The target is a NUDIX hydrolase from Chitinophagaceae.

Target sequence: MKKQSAGILPYKLVKGKPFFFIGHPGGPYYRNKDVGFWSIVKGEMDEGEEPLPAAIREFKEETGVDITGAFIPLTSVKQKSGKLVHVWAIEQDFATDNIKSNTFTLEWPPRSGKMVEFPEMDKLEWFDQATTLLKLIPGQIPFVHELLAYIKANH

Starting minibinder: ELEEFYKSLTRKQQLFVPDLIKLMLQHKDDKALERAKEYGVTPEEAIHIIEVVYEEFLDHPQEVYKYLN

Structure prediction before any mutation:
């Protein structure tokens, strides 16, 4: 059985224009990557975990924010690996100056014997629509298009 | 999971994966398709493998780094 991921895509309206909250993955590979490499805050579901609780848990782990409210389910997307990704949107604003991501540990440099901690997300920012679509991993763009349609219909 | 995906690959593709990961960590992603040719891996196959490895770098970086040993 393939693992599934779940995530949260916060949005806010600033002078009627939508802004989206996304993150830049940490670690050595992503250090010099920008356009097309930002991700919705998401992570793998634990065994027996329901998708929305997993998305909320992963959001807390990667941002330090306990996100609650009126979640909007978006259509799940299949990654190239075949893994299913579930995303909920939420209209919410929060300060970004106290955000802290959990870390992961890996041996770096390779074969060095040195275990190094890296943040799971090393940048977390609000971007307008055009910038979000530019920076986001292309496979996640359908989530933003669906959310934009929702925003148009409900605001 | 990368391990399950890796096991599904042909031998040529499996030999390419560690070299691909080394290129990515050296920020030489642009050399990946040329390198795939040296293993007899087609551009279409290589692009799919590259995209799966990208996803795994995001989701499970430690699993990717196992292929460097």
């Amino acid at each position: 059985m393939k693992k599934q991921s779940a995530g949260i895509l916060p949005y806010k309206l600033v002078k009627g224009k939508p802004f989206f909250f996304i993150g830049h993955p940490g670690g050595p590979y992503y250090r010099n990557k920008d356009v097309g490499f930002w991700s919705i805050v998401k992570g793998e579901m634990d065994e027996g975990e329901e998708p929305l609780p997993a998305a909320i848990r992963e959001f807390k782990e990667e941002t330090g924010v306990d996100i609650t409210g009126a979640f909007i389910p978006l259509t799940s997307v299949k990654q190239k690996s075949g893994k299913l990704v579930h995303v909920w949107a939420i209209e919410q604003d929060f300060a970004t100056d106290n955000i802290k991501s959990n870390t992961f540990t890996l041996e770096w440099p390779p074969r060095s014997g040195k275990m190094v901690e890296f943040p799971e997300m090393d940048k977390l920012e609000w971007f307008d629509q055009a910038t979000t679509l530019l920076k986001l991993i292309p496979g996640q763009i359908p989530f933003v298009h669906e959310l934009l349609a929702y925003i148009k219909a409900n605001h | 999971e990368l391990e399950e995906f890796y096991k599904s690959l042909t031998r040529k593709q499996q030999l390419f994966v560690p070299d691909l990961i080394k290129l990515m960590l050296q920020h030489k992603d642009d050399k990946a398709l040329e390198r795939a040719k040296e293993y007899g891996v087609t551009p279409e196959e290589a692009i799919h493998i590259i995209e799966v490895v990208y996803e795994e770098f995001l989701d499970h970086p430690q699993e990717v780094y196992k292929y460097l040993n």

All structures and effects are computed predictions, with no laboratory measurement behind them.

## Variant 1: Asp29→Gln

With Asp29→Gln in the binder, predicted binding weakens sharply. Asp29, in helix 3, hydrogen-bonds to target Tyr29 and forms a salt bridge with target Lys33. The glutamine variant cannot be placed reliably on the target, possibly because it lacks that charge. The starting design remains the parent.

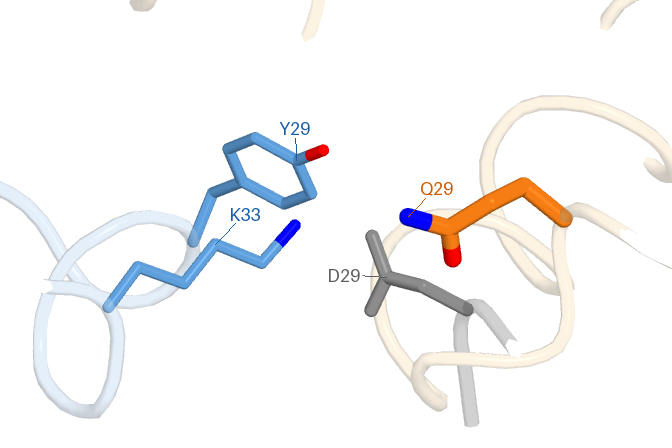
Asp29→Gln near target Tyr29 and Lys33, with the old side chain gray, the new one orange and target residues blue. Each close-up shows one of several predicted models, with close polar atoms joined by dashes; the text counts only contacts that most of the models share.

## Variant 2: Pro61→Leu

Judged against the parent, Pro61→Leu confers greatly diminished predicted binding and is dropped. Pro61, in helix 5, rests against target Phe104. Leucine yields no dependable complex, which suggests that proline's compact ring or constrained backbone matters more than hydrophobicity alone.

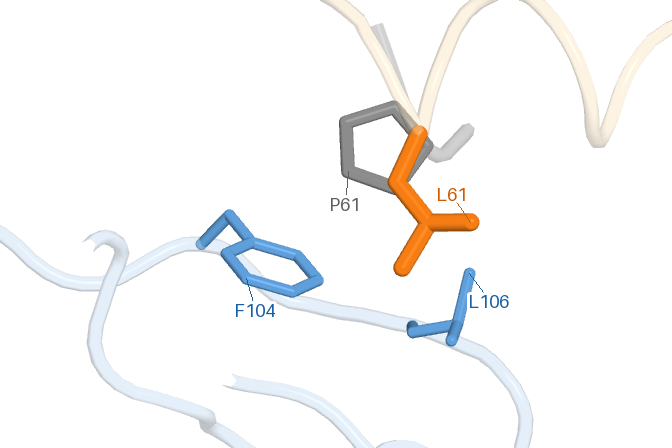
Pro61→Leu near target Phe104 and Leu106.

## Variant 3: Leu25→Tyr and Tyr54→Gln

In the computational screen, Leu25→Tyr with Tyr54→Gln is predicted to strengthen binding, and this variant becomes the parent. In helix 2, Tyr25 keeps leucine's contact with target Trp108 and exchanges target Tyr29 for Pro28. In helix 4, Gln54 replaces packing against target Tyr29 with a hydrogen bond. Either the new ring or the new amide could account for the gain.

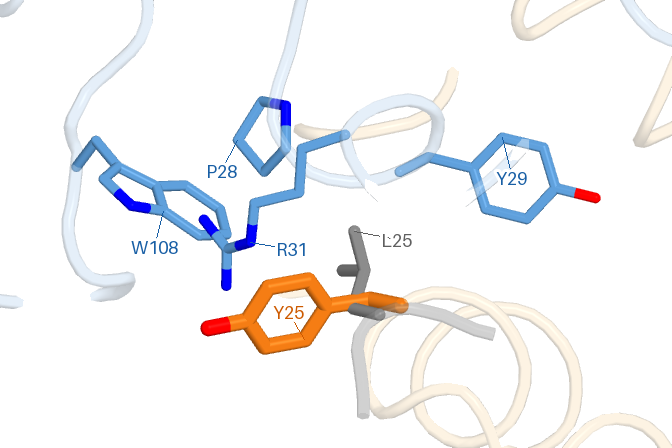
Leu25→Tyr near target Pro28, Tyr29 and Trp108.

## Variant 4: Asp29→Glu

The modeled complex suggests that Asp29→Glu does not change binding, so the parent stays. Glutamate preserves the salt bridge to target Lys33. Because it is about the size of glutamine, the loss in variant 1 more likely reflects charge than length.

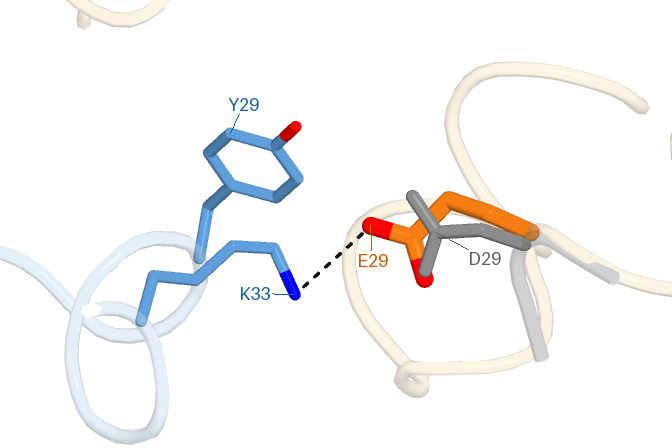
Asp29→Glu near target Tyr29 and Lys33.

## Variant 5: Glu55→Asp and Asp59→Pro

The variant carrying Glu55→Asp and Asp59→Pro is predicted to bind less strongly than the parent and is set aside. In helix 4, Glu55 hydrogen-bonds to target Gln79, Ser81 and the Lys80 backbone, while Asp59 forms salt bridges with target Lys42 and Lys83. These bonds disappear and the binder shifts, leaving Asp55 against target Ile137 and Pro59 against target Tyr30. Shorter reach, lost charge and helix distortion by proline may each contribute.

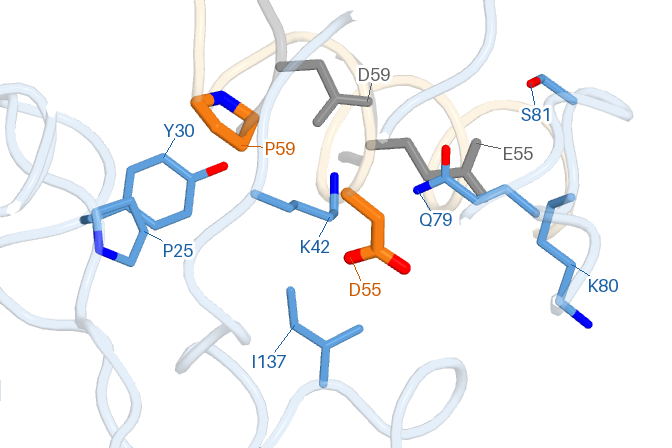
Glu55→Asp and Asp59→Pro near target Tyr30, Lys42, Gln79, Lys80, Ser81 and Ile137.

## Variant 6: Tyr65→Ala

In the predictions, Tyr65→Ala appears to boost binding, and it is carried forward. Tyr65, in helix 5, contacts target Pro28, Tyr29, Leu106 and Trp108, whereas alanine only grazes Leu106. Elsewhere, binder His27 gains hydrogen bonds to target Asn32 and the Pro28 backbone, and binder Asp29 regains one to target Tyr29. Removing the bulky ring may let these residues settle more favorably.

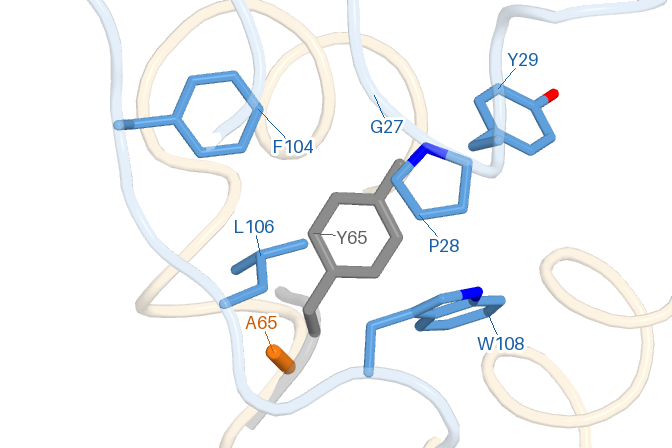
Tyr65→Ala near target Pro28, Tyr29, Leu106 and Trp108.

## Variant 7: His48→Trp and Asn69→Glu

With His48→Trp and Asn69→Glu, predicted binding holds steady, and neither is kept. His48 in helix 4 and the terminal Asn69 make only marginal contact with target Lys80 and Arg111, respectively. Trp48 hydrogen-bonds to the Lys80 backbone, and the Glu69 backbone to Arg111. Losses elsewhere, including a salt bridge from binder Glu1 to target Lys83, may offset these gains.

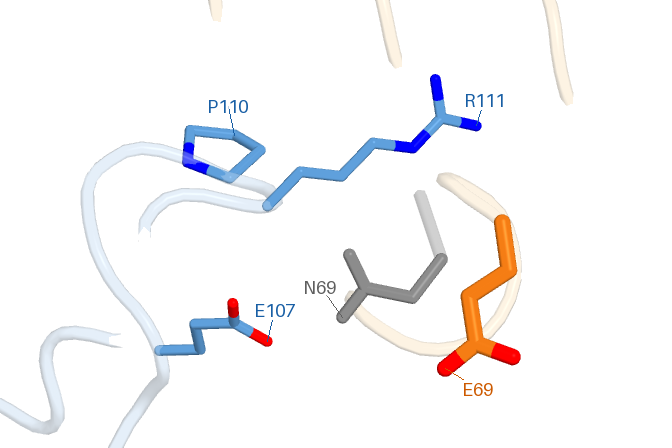
Asn69→Glu near target Glu107, Pro110 and Arg111.

## Variant 8: Leu58→Ser

Relative to the parent, Leu58→Ser confers diminished predicted binding and is discarded. Leu58, in helix 4, lies against target Pro25 and Ser39. Serine keeps the backbone hydrogen bond to target Tyr30 and touches that residue, but loses both of leucine's packing partners. A small polar side chain probably covers this patch poorly.

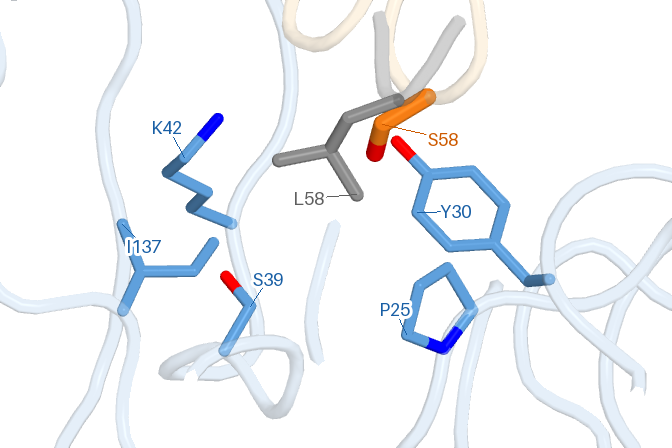
Leu58→Ser near target Pro25, Tyr30 and Ser39.

## Variant 9: Glu55→Gly and Asn69→Gly

In the screen, Glu55→Gly with Asn69→Gly is predicted to weaken binding greatly, so the parent stands. Binder position 69 remains at the fringe of target Arg111, but Gly55 retains none of glutamate's bonds to target Gln79, Lys80 and Ser81. That loss, perhaps compounded by glycine's low helix propensity, is the likelier cause, although neither change is tested alone.

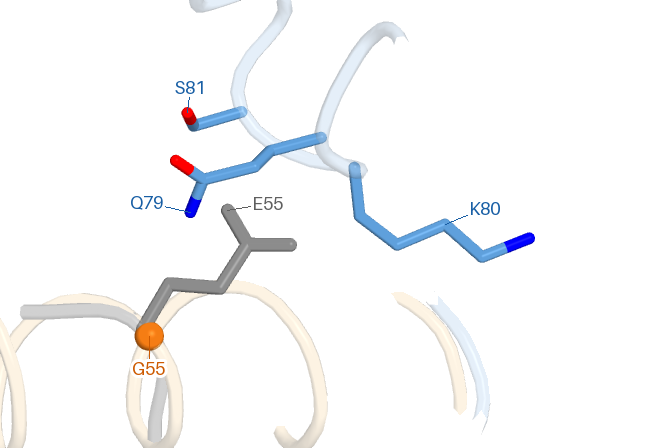
Glu55→Gly near target Gln79, Lys80 and Ser81.

## Variant 10: Asp29→Glu

Modeling suggests that Asp29→Glu, now on the Ala65 parent, leaves binding unchanged, and it is not adopted. Both acids hydrogen-bond to target Tyr29 and pair with target Lys33, so the site seems to accommodate the extra methylene without benefiting from it.

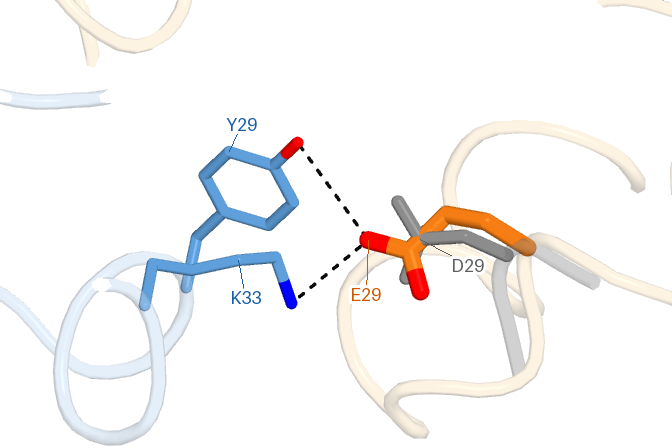
Asp29→Glu beside target Tyr29 and Lys33.

## Variant 11: His27→Ser and Val52→Ile

The variant with His27→Ser and Val52→Ile is predicted to bind more strongly than the parent and replaces it. Ser27, in a binder loop, gives up histidine's hydrogen bonds and only brushes target Asn32 and Lys33. In helix 4, Val52 touches target Ser81, while the larger isoleucine also reaches Lys80. This added packing could explain the gain, but the pair alone cannot establish that.

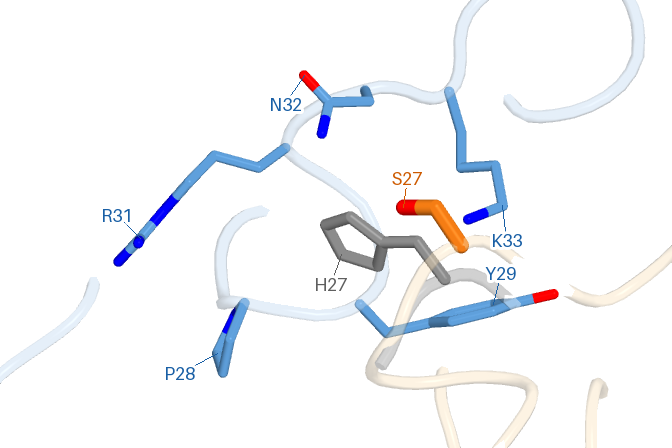
His27→Ser near target Pro28, Arg31, Asn32 and Lys33.

## Variant 12: Asp29→Thr and Glu51→Arg

As computed, Asp29→Thr with Glu51→Arg appears to compromise binding severely, and both are dropped. In the parent, Asp29 pairs with target Lys33, and Glu51 in helix 4 lies against target Lys80. No reliable complex emerges for the variant. Removing one acid and turning another into a cation plausibly suits this lysine-rich surface badly.

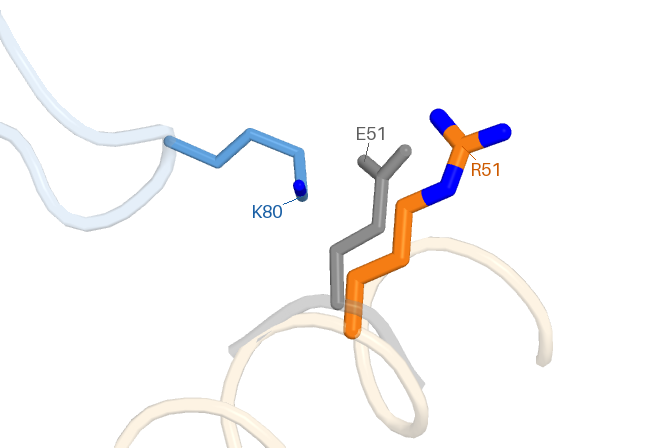
Glu51→Arg near target Lys80.

## Variant 13: Gln54→Ala and Pro61→Leu

With Gln54→Ala and Pro61→Leu, predicted binding falls steeply, and the parent is retained. Alanine cannot supply glutamine's hydrogen bond to target Tyr29, and leucine replaces the proline beside target Phe104. The binder's placement becomes uncertain, as with Pro61→Leu alone, so the result says little about Ala54.

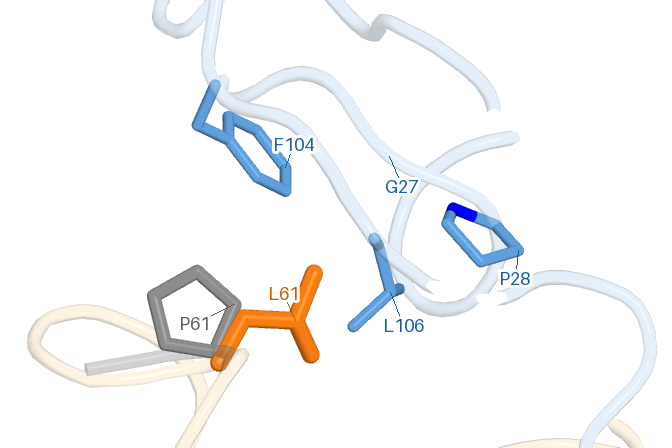
Pro61→Leu near target Pro28, Phe104 and Leu106.

## Variant 14: Ser27→His

Compared with the parent, Ser27→His confers no change in predicted binding, and serine stays. Histidine recovers its hydrogen bond to the target Pro28 backbone and its packing against target Asn32, without evident benefit. Since Ile52 is still present, this reversion points to Val52→Ile as the source of the gain in variant 11.

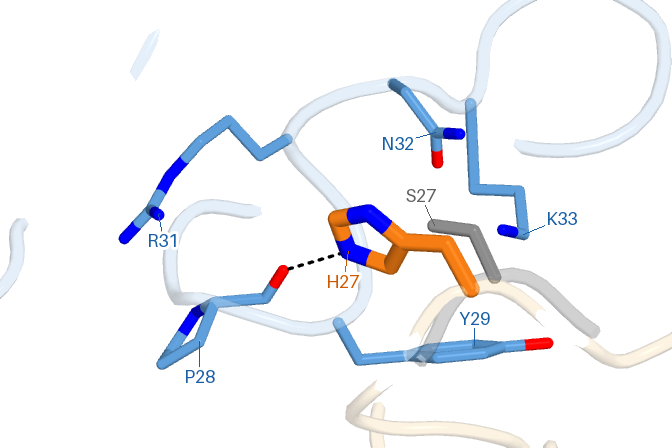
Ser27→His near target Pro28, Asn32 and Lys33.

## Variant 15: Met24→Ile and Tyr25→His

The screen predicts that Met24→Ile with Tyr25→His weakens binding greatly, and neither is retained. Both original helix 2 residues lie against target Tyr29, and Tyr25 also meets target Pro28 and Trp108. In the variant the binder shifts: His25 keeps only the Tyr29 contact, and Ile24 instead makes a backbone hydrogen bond to target Lys33. The smaller, more polar ring and the branched side chain may fit this aromatic patch poorly.

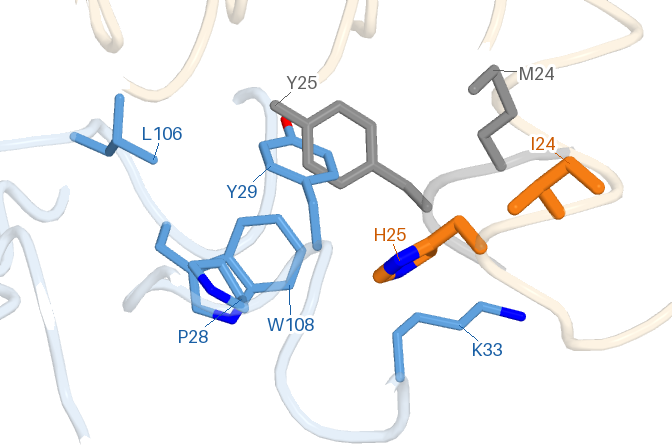
Met24→Ile and Tyr25→His near target Pro28, Tyr29, Lys33 and Trp108.

## Variant 16: Phe57→Ile

The modeled complex suggests that Phe57→Ile tightens binding, and the change is kept. Either side chain at this helix 4 position rests against target Tyr29 and Tyr30. Binder Gln54 gains contacts with both tyrosines, while binder Leu58 loses those with target Tyr30 and Ser39. This exchange does not clearly explain the improvement.

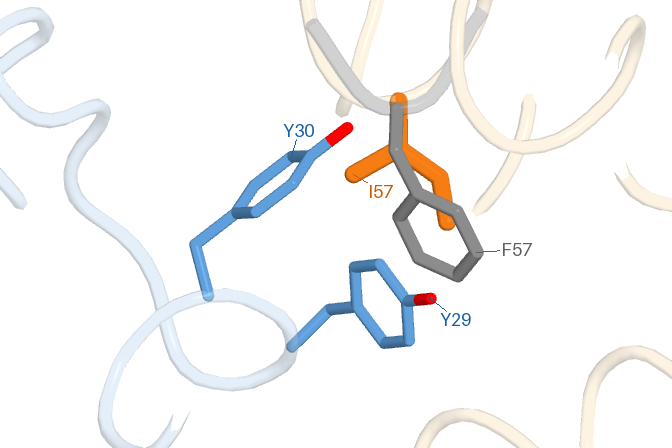
Phe57→Ile near target Tyr29 and Tyr30.

## Final design and target preferences

Variant 16 is the best overall and is predicted to bind far better than the start, with a confidently modeled interface. It carries Leu25→Tyr, His27→Ser, Val52→Ile, Tyr54→Gln, Phe57→Ile and Tyr65→Ala.

Final sequence: ELEEFYKSLTRKQQLFVPDLIKLMYQSKDDKALERAKEYGVTPEEAIHIIEIVQEEILDHPQEVAKYLN

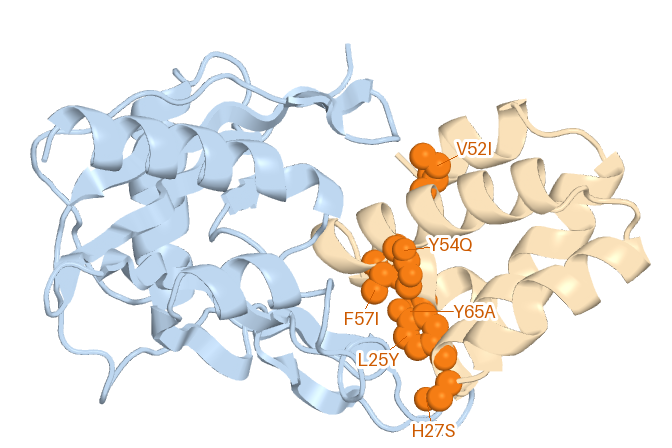
The final complex, with the target pale blue, the binder pale orange and side chains that differ from the start as orange spheres.

The predictions favor a binder that presents acids to the target's lysine-rich regions: Asp or Glu at position 29 for target Lys33, Glu55 for target Gln79 to Ser81, and Asp59 for target Lys42 and Lys83. Around target Tyr29, they favor packing by binder Met24, Tyr25 and Ile57, with a hydrogen bond from Gln54. They also favor nonpolar contacts from Ile52 to target Lys80 and Ser81, from Leu58 to target Pro25, and from Pro61 to target Phe104. Alanine is preferred to tyrosine at binder position 65, while positions 27, 48 and 69 tolerate some variation. Support for positions 24, 25, 54, 55 and 59 comes only from paired changes.

The predictions disfavor a neutral residue at binder position 29, serine at 58 and leucine at 61. Less certainly, they disfavor a cation at 51, a shortened side chain at 55, and proline or glycine within helix 4.